The target is the phosphocarrier protein HPr from Clostridia.

Target sequence: MVTKEATVKSSTGLHARPATLLVKKASSFKSDVSLEYNGKKANIKSLIGVLSLGVTSNAVVKVTASGDDETLAAEEVAKLIESITE

Starting binder sequence: SSNEEAASAAERLREDLRFLRRTMREARDYVAEVRRRGGSSEEVRKFMEQVMEVIRELVPDPELIEEFKKSLDRILEEFESQ

A model of the two together, with the target as the first chain:
């Protein structure tokens, strides 16, 4: 199990466009990947879960991955979150 | 290579259909939770708009999008009527 932190750079937080990118990215990994924010946790394959976390701009989220490719998954999801600036 | 591409495309389609069914189930649970905590219909409407924005980008079949939207609209109407 690998945990990384990511700062949300999107001006709207993790709303529809970042959530779309996360759901697409989720199919790239065999690991289960989740996001945690303010004590709430959601699997990135759950569109409803991600949107309902209520993550705002400049928030720090924890990315946790567990599985065969857990290090790659955690790194790639954290990088994706930080790369979204609009 | 074309058989592998077709099998991969078929698997992605099956995953997209599972995604839509999961998303609808979870949307119903979300709305029930909003109701339990006394949330507003405006909150539900804004959330559903975000869901539809994602669905339109991820799902290529316009008939599936329309069916999903009708189901989501029904959930919102039920929330507003209670």
């Amino acid at each position: 199990m690998v945990t990384k932190e990511a700062t949300v750079k999107s001006s709207t937080g993790l709303h529809a466009r970042p959530a779309t990118l996360l759901v697409k990215k989720a199919s790239s990994f065999k690991s289960d990947v989740s996001l945690e924010y303010n004590g709430k946790k959601a699997n990135i394959k759950s569109l409803i879960g991600v949107l309902s976390l209520g993550v705002t701009s400049n928030a720090v989220v924890k990315v946790t991955a567990s599985g065969d490719d857990e290090t790659l998954a955690a790194e790639e999801v954290a990088k994706l979150i930080e790369s979204i600036t609009e | 290579s074309s058989n592998e591409e077709a099998a991969s495309a078929a698997e992605r389609l099956r995953e997209d259909l599972r995604f839509l069914r999961r998303t609808m189930r979870e949307a119903r649970d979300y709305v029930a939770e909003v109701r339990r905590r006394g949330g507003s219909s405006e909150e539900v409407r804004k959330f559903m708009e975000q869901v539809m924005e994602v669905i339109r980008e991820l799902v290529p079949d316009p008939e599936l999008i329309e069916e999903f939207k009708k189901s989501l609209d029904r959930i919102l109407e039920e929330f507003e009527s209670q």

Every structure and binding outcome described here was computed rather than measured.

The first variant changed the binder's Arg22 to Lys and Glu57 to Met, and binding was expected to decrease relative to the starting design. In helix 1, Arg22 had rested against the target's Lys45 and Ser46, which the shorter Lys only grazed. In helix 2, Met57 added the target's Ala16 and Arg17 to the Thr20 contact that Glu had made. However, the binder's Phe19 and Leu58 both lost the target's Val23, which may have outweighed that gain.

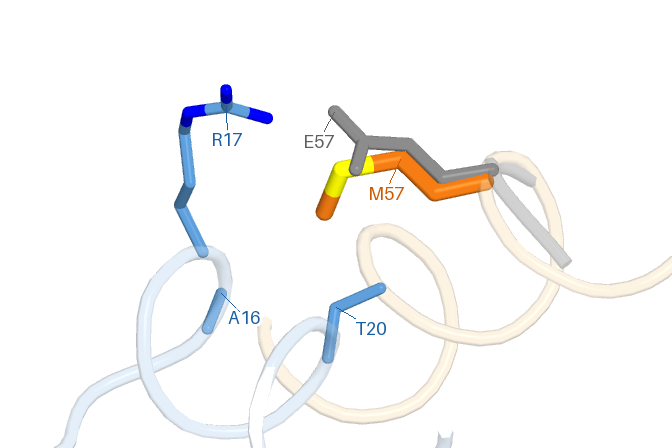
Glu57 to Met beside the target's Ala16, Arg17 and Thr20, with the old side chain in gray, the new one in orange and target residues in blue. These views use one predicted model apiece and draw its polar contacts as dashes; the description keeps to bonds found in a majority of the models.

For the variant with Ala27 to Leu and Gln50 to Phe, predicted affinity declined sharply. Leu27 in helix 1 reached the target's Ile48 better than Ala had, but Phe50 in helix 2 gave up most of Gln's packing against the target's Leu51. A rigid ring may have fitted poorly where a flexible side chain had lain.

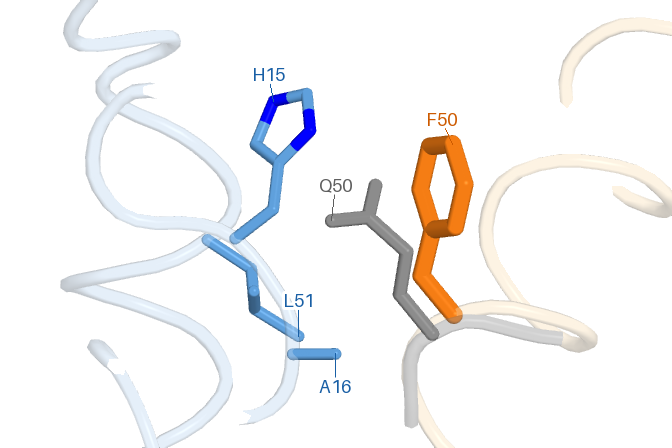
Gln50 to Phe, with the target's His15, Ala16 and Leu51.

Introducing Glu26 to Gln and Phe47 to Leu lowered the modelled affinity. Gln26 in helix 1 kept the hydrogen bond to the target's Ser46, while Leu47 in helix 2 still covered the target's Ile48 and Leu51 and added Ser52. With so much preserved, the contacts offered no clear explanation, although a neutral amide can be a weaker acceptor than a carboxylate, and Leu has less surface to bury than Phe.

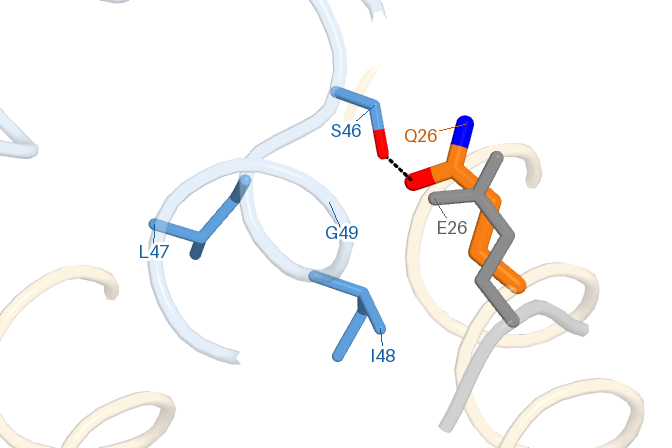
Glu26 to Gln near the target's Ser46, Leu47 and Ile48.

With Ala27 to Phe and Val54 to Ala, binding was expected to increase. Phe27 packed against the target's Ile48, which Ala had hardly reached. Ala54 in helix 2 retained the target's Ala16 and Leu47 but gave up Thr20. The binder's Val51 and Ile55 now met the target's Ile48 and Leu47, respectively, though its Leu58 lost Val23. Trimming position 54 may have let helix 2 settle closer while the ring added nonpolar surface, but neither substitution was tested alone. Both were carried forward in the new parent sequence.

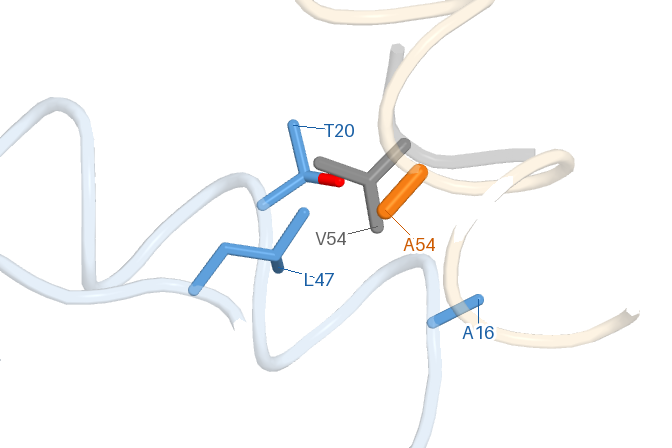
Val54 to Ala facing the target's Ala16, Thr20 and Leu47.

For Arg22 to Glu with Glu53 to Thr, predicted affinity held steady. In the new parent sequence, Arg22 donated a hydrogen bond to the backbone of the target's Lys45, whereas Glu made no lasting contact. Thr53 in helix 2 lay against the target's Ala16 as Glu had. Since even a charge reversal was tolerated, the Arg22 bond probably contributed little. The parent sequence was retained.

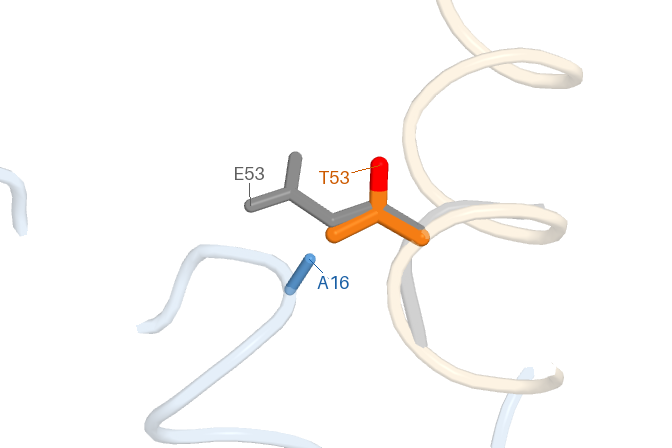
Glu53 to Thr next to the target's Ala16.

Introducing Arg22 to Lys and Asp61 to Asn left the modelled affinity about the same. Lys22 lost the backbone hydrogen bond and only brushed the target's Lys45 and Ser46, and the binder's loop position 61 had no stable contact with either side chain. This also cast doubt on Lys22 as the cause of the first variant's decline, although the parent sequence had since changed.

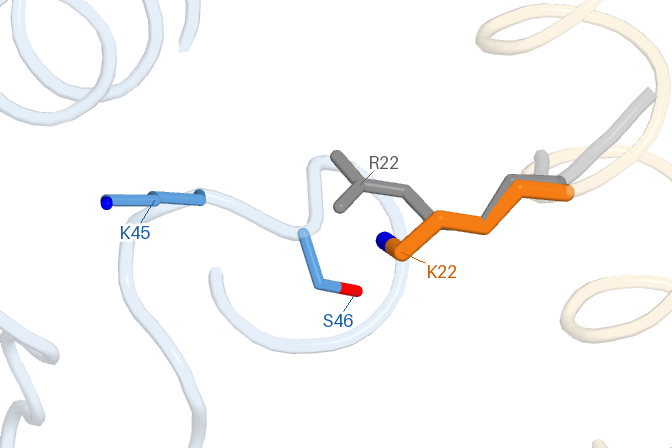
Arg22 to Lys near the target's Lys45 and Ser46.

With Gln50 to Arg and Glu53 to Pro, binding was expected to fall far below that of the parent sequence. Arg50 traded Gln's packing on the target's His15 and Leu51 for a hydrogen bond to the Leu51 backbone, and Pro53 nearly lost the target's Ala16. Proline lacks the amide hydrogen needed within a helix, so distortion of helix 2 was a plausible cause.

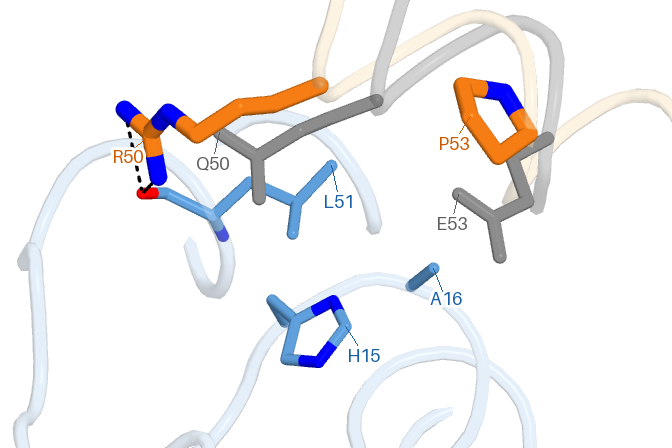
Gln50 to Arg and Glu53 to Pro, with the target's His15, Ala16 and Leu51.

For Arg35 to Phe with Gln50 to Arg, predicted affinity was essentially unchanged. Position 35 in helix 1 stayed clear of the target. Arg50 kept the target's His15 but lost Leu51, which the binder's Val51 picked up, and the binder's Glu53 slipped off Ala16. That Arg50 was tolerated here pointed to the proline as the main problem in the previous variant.

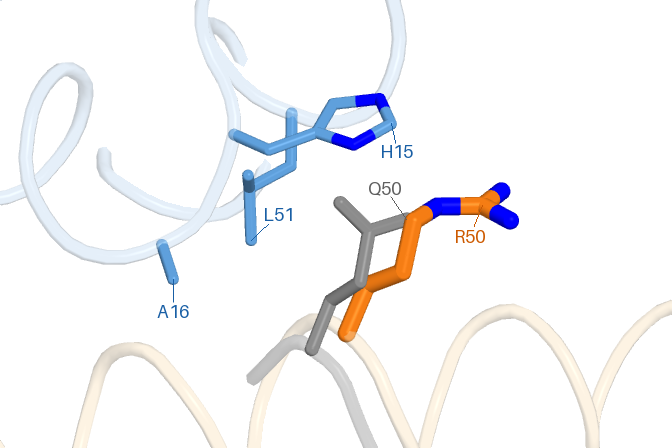
Gln50 to Arg alongside the target's His15, Ala16 and Leu51.

Introducing Ala54 to Arg and Leu58 to Val greatly lowered the predicted affinity, and no reliable complex could be modelled. Ala54 had sat against the target's Ala16 and Leu47, a nonpolar spot that seemed to offer little room for a long, charged side chain. Shortening Leu58, a turn further along helix 2, may also have cost its packing on the target's Thr20 and Lys24.

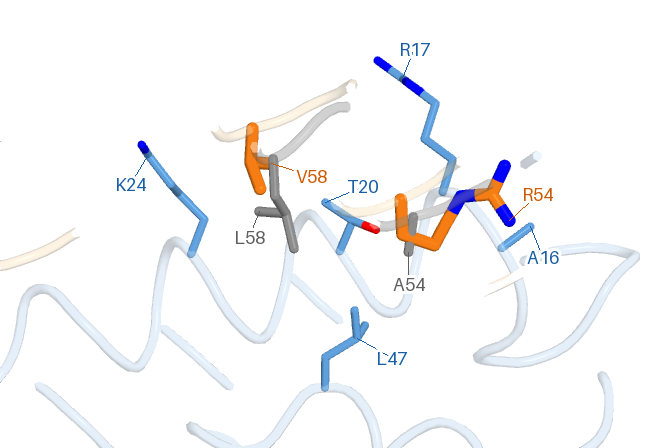
Ala54 to Arg and Leu58 to Val, with the target's Ala16, Arg17, Thr20, Lys24 and Leu47.

With Arg22 to Gln and Ser71 to Asp, binding was expected to stay level. Gln22 gave up the bond to the target's Lys45 backbone and made only glancing contact with Ser46, while position 71 in helix 3 remained off the interface. Like Glu and Lys before it, Gln suggested that position 22 was undemanding.

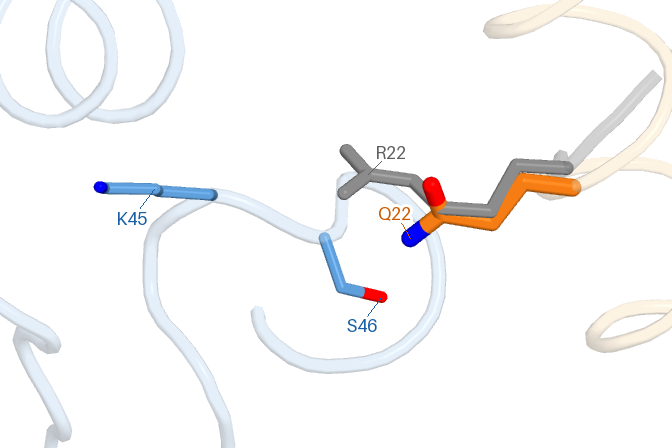
Arg22 to Gln beside the target's Lys45 and Ser46.

For Phe47 to Ile with Leu58 to Tyr, modelled affinity declined. The binder's Phe47 had spanned the target's Ile48, Leu51 and Ser52, but Ile reached only the latter two. Tyr58 kept Leu's contacts with the target's Thr20 and Lys24. Helix 1 gained some packing, yet the binder's Val51 and Ile55 lost the target's Ile48 and Leu47, so looser hydrophobic packing along helix 2 may explain the result.

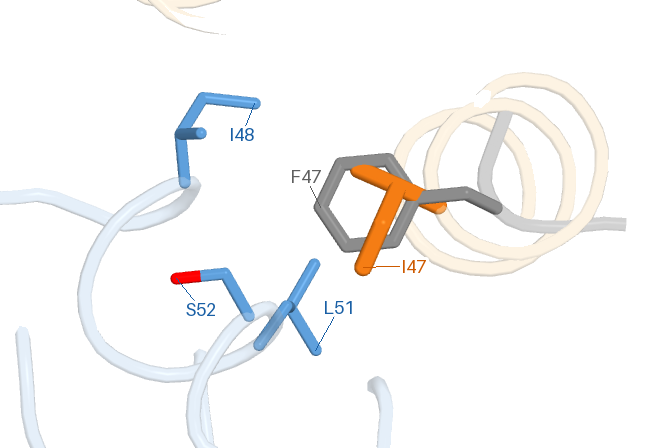
Phe47 to Ile opposite the target's Ile48, Leu51 and Ser52.

Introducing Glu26 to Gln and Ala54 to Leu cut the predicted affinity severely, leaving no trustworthy binding pose. Glu26 had bonded to the target's Ser46 and packed on Ile48, and Gln had preserved both contacts in an earlier variant. That made Leu54 the likelier culprit. Although nonpolar, it was probably too large for the space against the target's Ala16 and Leu47.

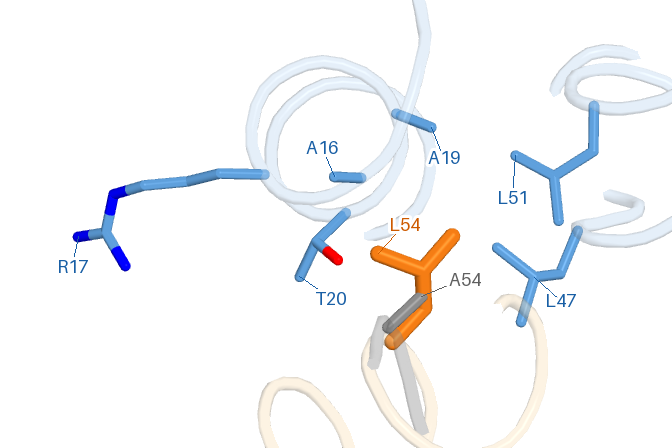
Ala54 to Leu among the target's Ala16, Thr20, Leu47 and Leu51.

With Arg22 to Glu and Thr23 to Lys, binding was expected to drop steeply, and the binder's placement became uncertain. Glu22 had already been tolerated in this parent sequence, so suspicion fell on Lys23. The compact Thr in helix 1 had packed against the target's Ile48, and Lys would have brought both extra length and a charge to that hydrophobic contact.

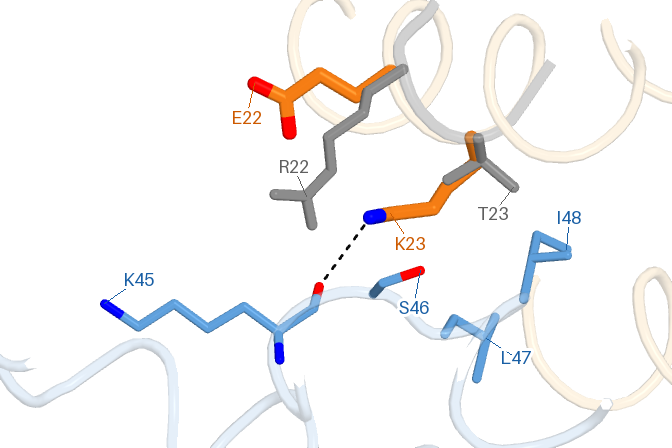
Thr23 to Lys and Arg22 to Glu near the target's Lys45, Ser46, Leu47 and Ile48.

For Phe47 to Thr with Glu57 to Gln, predicted affinity fell by a wide margin. The small, polar Thr47 held none of the ring's contacts with the target's Ile48, Leu51 and Ser52. Glu57 had formed a salt bridge with the target's Arg17 in this parent sequence, whereas neutral Gln only skimmed Arg17 and Thr20. Either loss could have mattered, and neither was compensated.

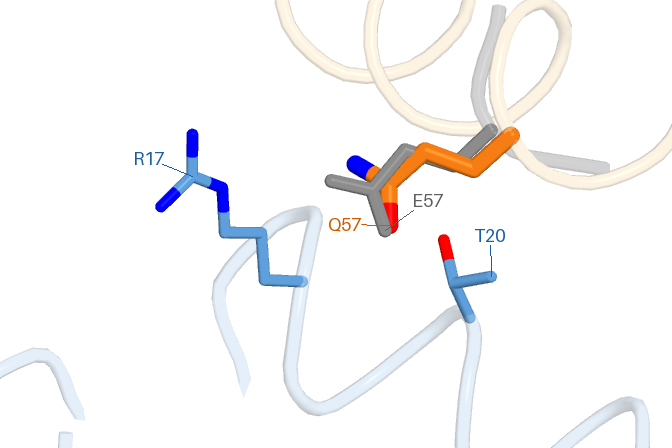
Glu57 to Gln by the target's Arg17 and Thr20.

Introducing Phe19 to Tyr and Glu57 to Met raised the modelled affinity. Phe19 in helix 1 had packed on the target's Leu47, while Tyr, with its added hydroxyl, hydrogen bonded to the backbone at Lys45 and Leu47. Met57 exchanged the salt bridge for packing on the target's Arg17 and Thr20, and its backbone bonded to Lys24. The binder's Leu58 also gained the target's Val23 and Leu47. Met57 had appeared in the weaker first variant, so the benefit may have come from Tyr19 or depended on the surrounding substitutions. Both changes entered the parent sequence.

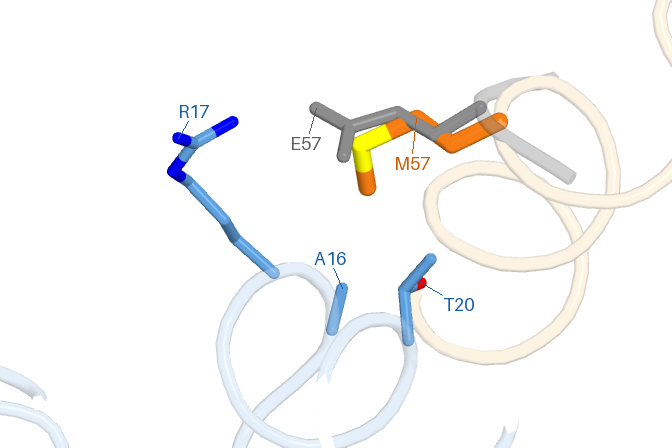
Glu57 to Met with the target's Ala16, Arg17 and Thr20.

With Phe47 to Tyr and Ala54 to Asn, binding was expected to be much weaker, and no dependable complex emerged. Phe47 had covered the target's Ile48, Leu51 and Ser52, while Ala54 touched Ala16 and Leu47 and bonded through its backbone to Thr20. Both substitutions put polar groups at largely nonpolar contacts, where they may have lacked partners. Asn also fitted the pattern of trouble with larger residues at position 54.

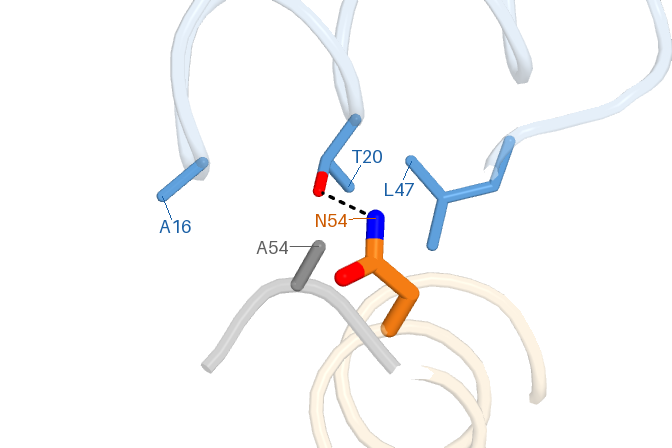
Ala54 to Asn against the target's Ala16, Thr20 and Leu47.

For Ala6 to Gly with Ser81 to Ala, predicted affinity held steady. These positions lay near the two ends of the binder, in helices 1 and 3, and neither engaged the target before or after the change.

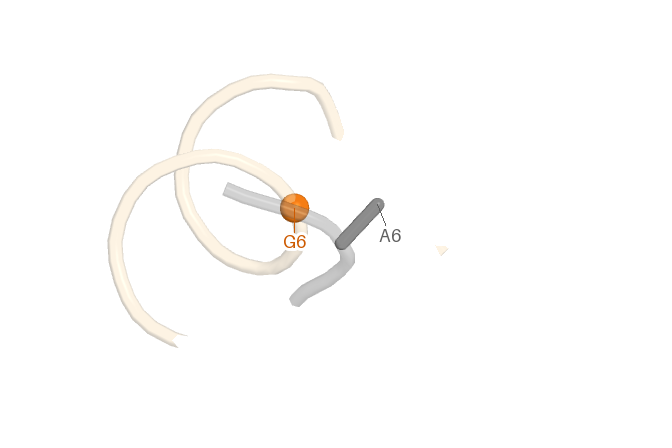
Ala6 to Gly, with no target residue close enough to be drawn.

Introducing Ser2 to Leu and Asp16 to Tyr kept the modelled affinity about level. Neither helix 1 position made a lasting contact, old or new, so the added hydrophobic surface apparently had nothing on the target to cover.

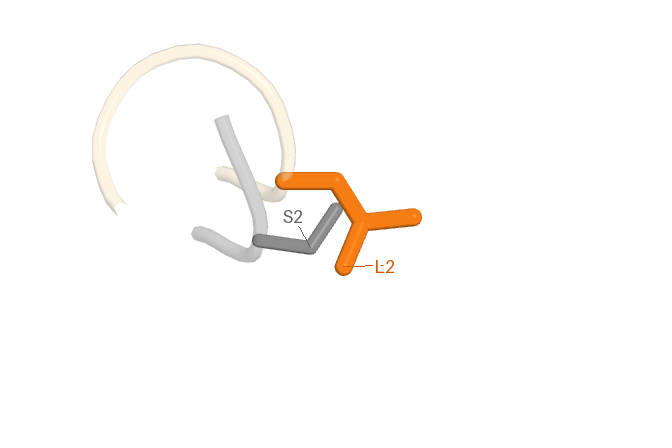
Ser2 to Leu, with the old binder laid onto the new pose and no target residue near enough to show.

With Tyr30 to Asn and Leu58 to Ile, binding was expected to decrease. In helix 1, Asn30 replaced the ring's packing on the target's Ser52 with a hydrogen bond. Ile58 kept the target's Val23 and Leu47 but lost Thr20 and Lys24, perhaps because it branches closer to the backbone than Leu. The binder's Gln50 also left the target's Leu51. The new bond apparently did not make up for the lost packing.

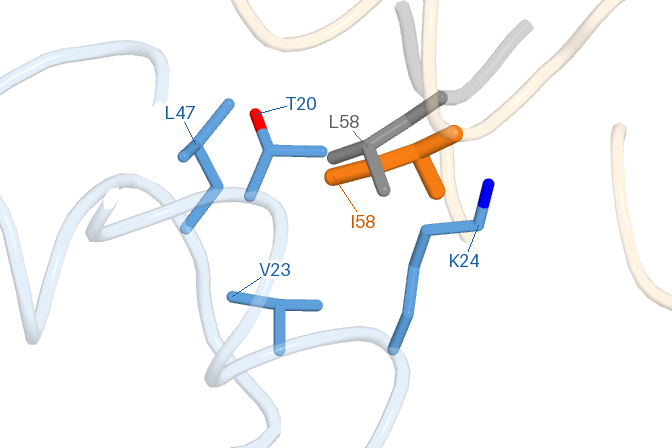
Leu58 to Ile, with the target's Thr20, Val23, Lys24 and Leu47.

The best design overall therefore carried Phe19 to Tyr, Ala27 to Phe, Val54 to Ala and Glu57 to Met. It was predicted to bind better than the starting design, with a confidently modelled interface.

Final binder sequence: SSNEEAASAAERLREDLRYLRRTMREFRDYVAEVRRRGGSSEEVRKFMEQVMEAIRMLVPDPELIEEFKKSLDRILEEFESQ

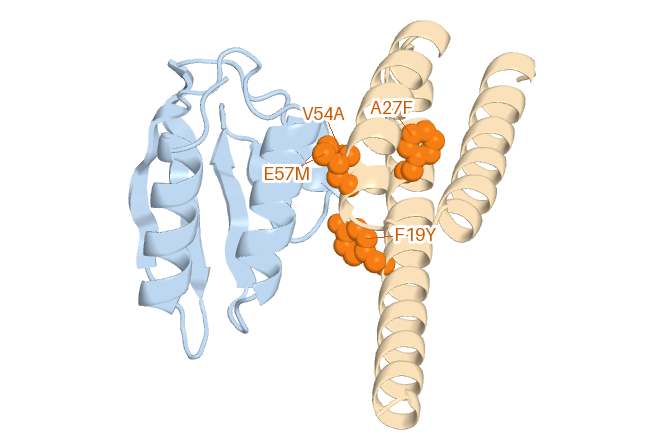
The whole final complex, with the target in pale blue, the binder in pale orange and the side chains that differ from the start as orange spheres.

For this target, the predictions favor close nonpolar packing around its Leu47, Ile48 and Leu51, supplied by binder helices 1 and 2. On the binder, that means Phe at 27 and 47, a compact Thr at 23, and Val51 and Ile55 alongside. Position 54 should stay small, with Ala facing the target's Ala16 and Leu47. Leu58 and Met57 extend the packing across the target's Arg17, Thr20, Val23 and Lys24, while Tyr30 covers its Ser52. The favored polar contacts run from the binder's Tyr19 to the target's backbone at Lys45 and Leu47, and from Glu26 to the target's Ser46. Binder position 22 appears tolerant, as do the positions tested away from the interface.

The predictions argue against Arg, Leu or Asn at binder position 54, Lys at 23, Pro at 53, Phe at 50, and smaller or more polar replacements for Phe47. Because the substitutions always came in pairs, each of these preferences remains an inference, best supported where several variants agreed, as at positions 47 and 54.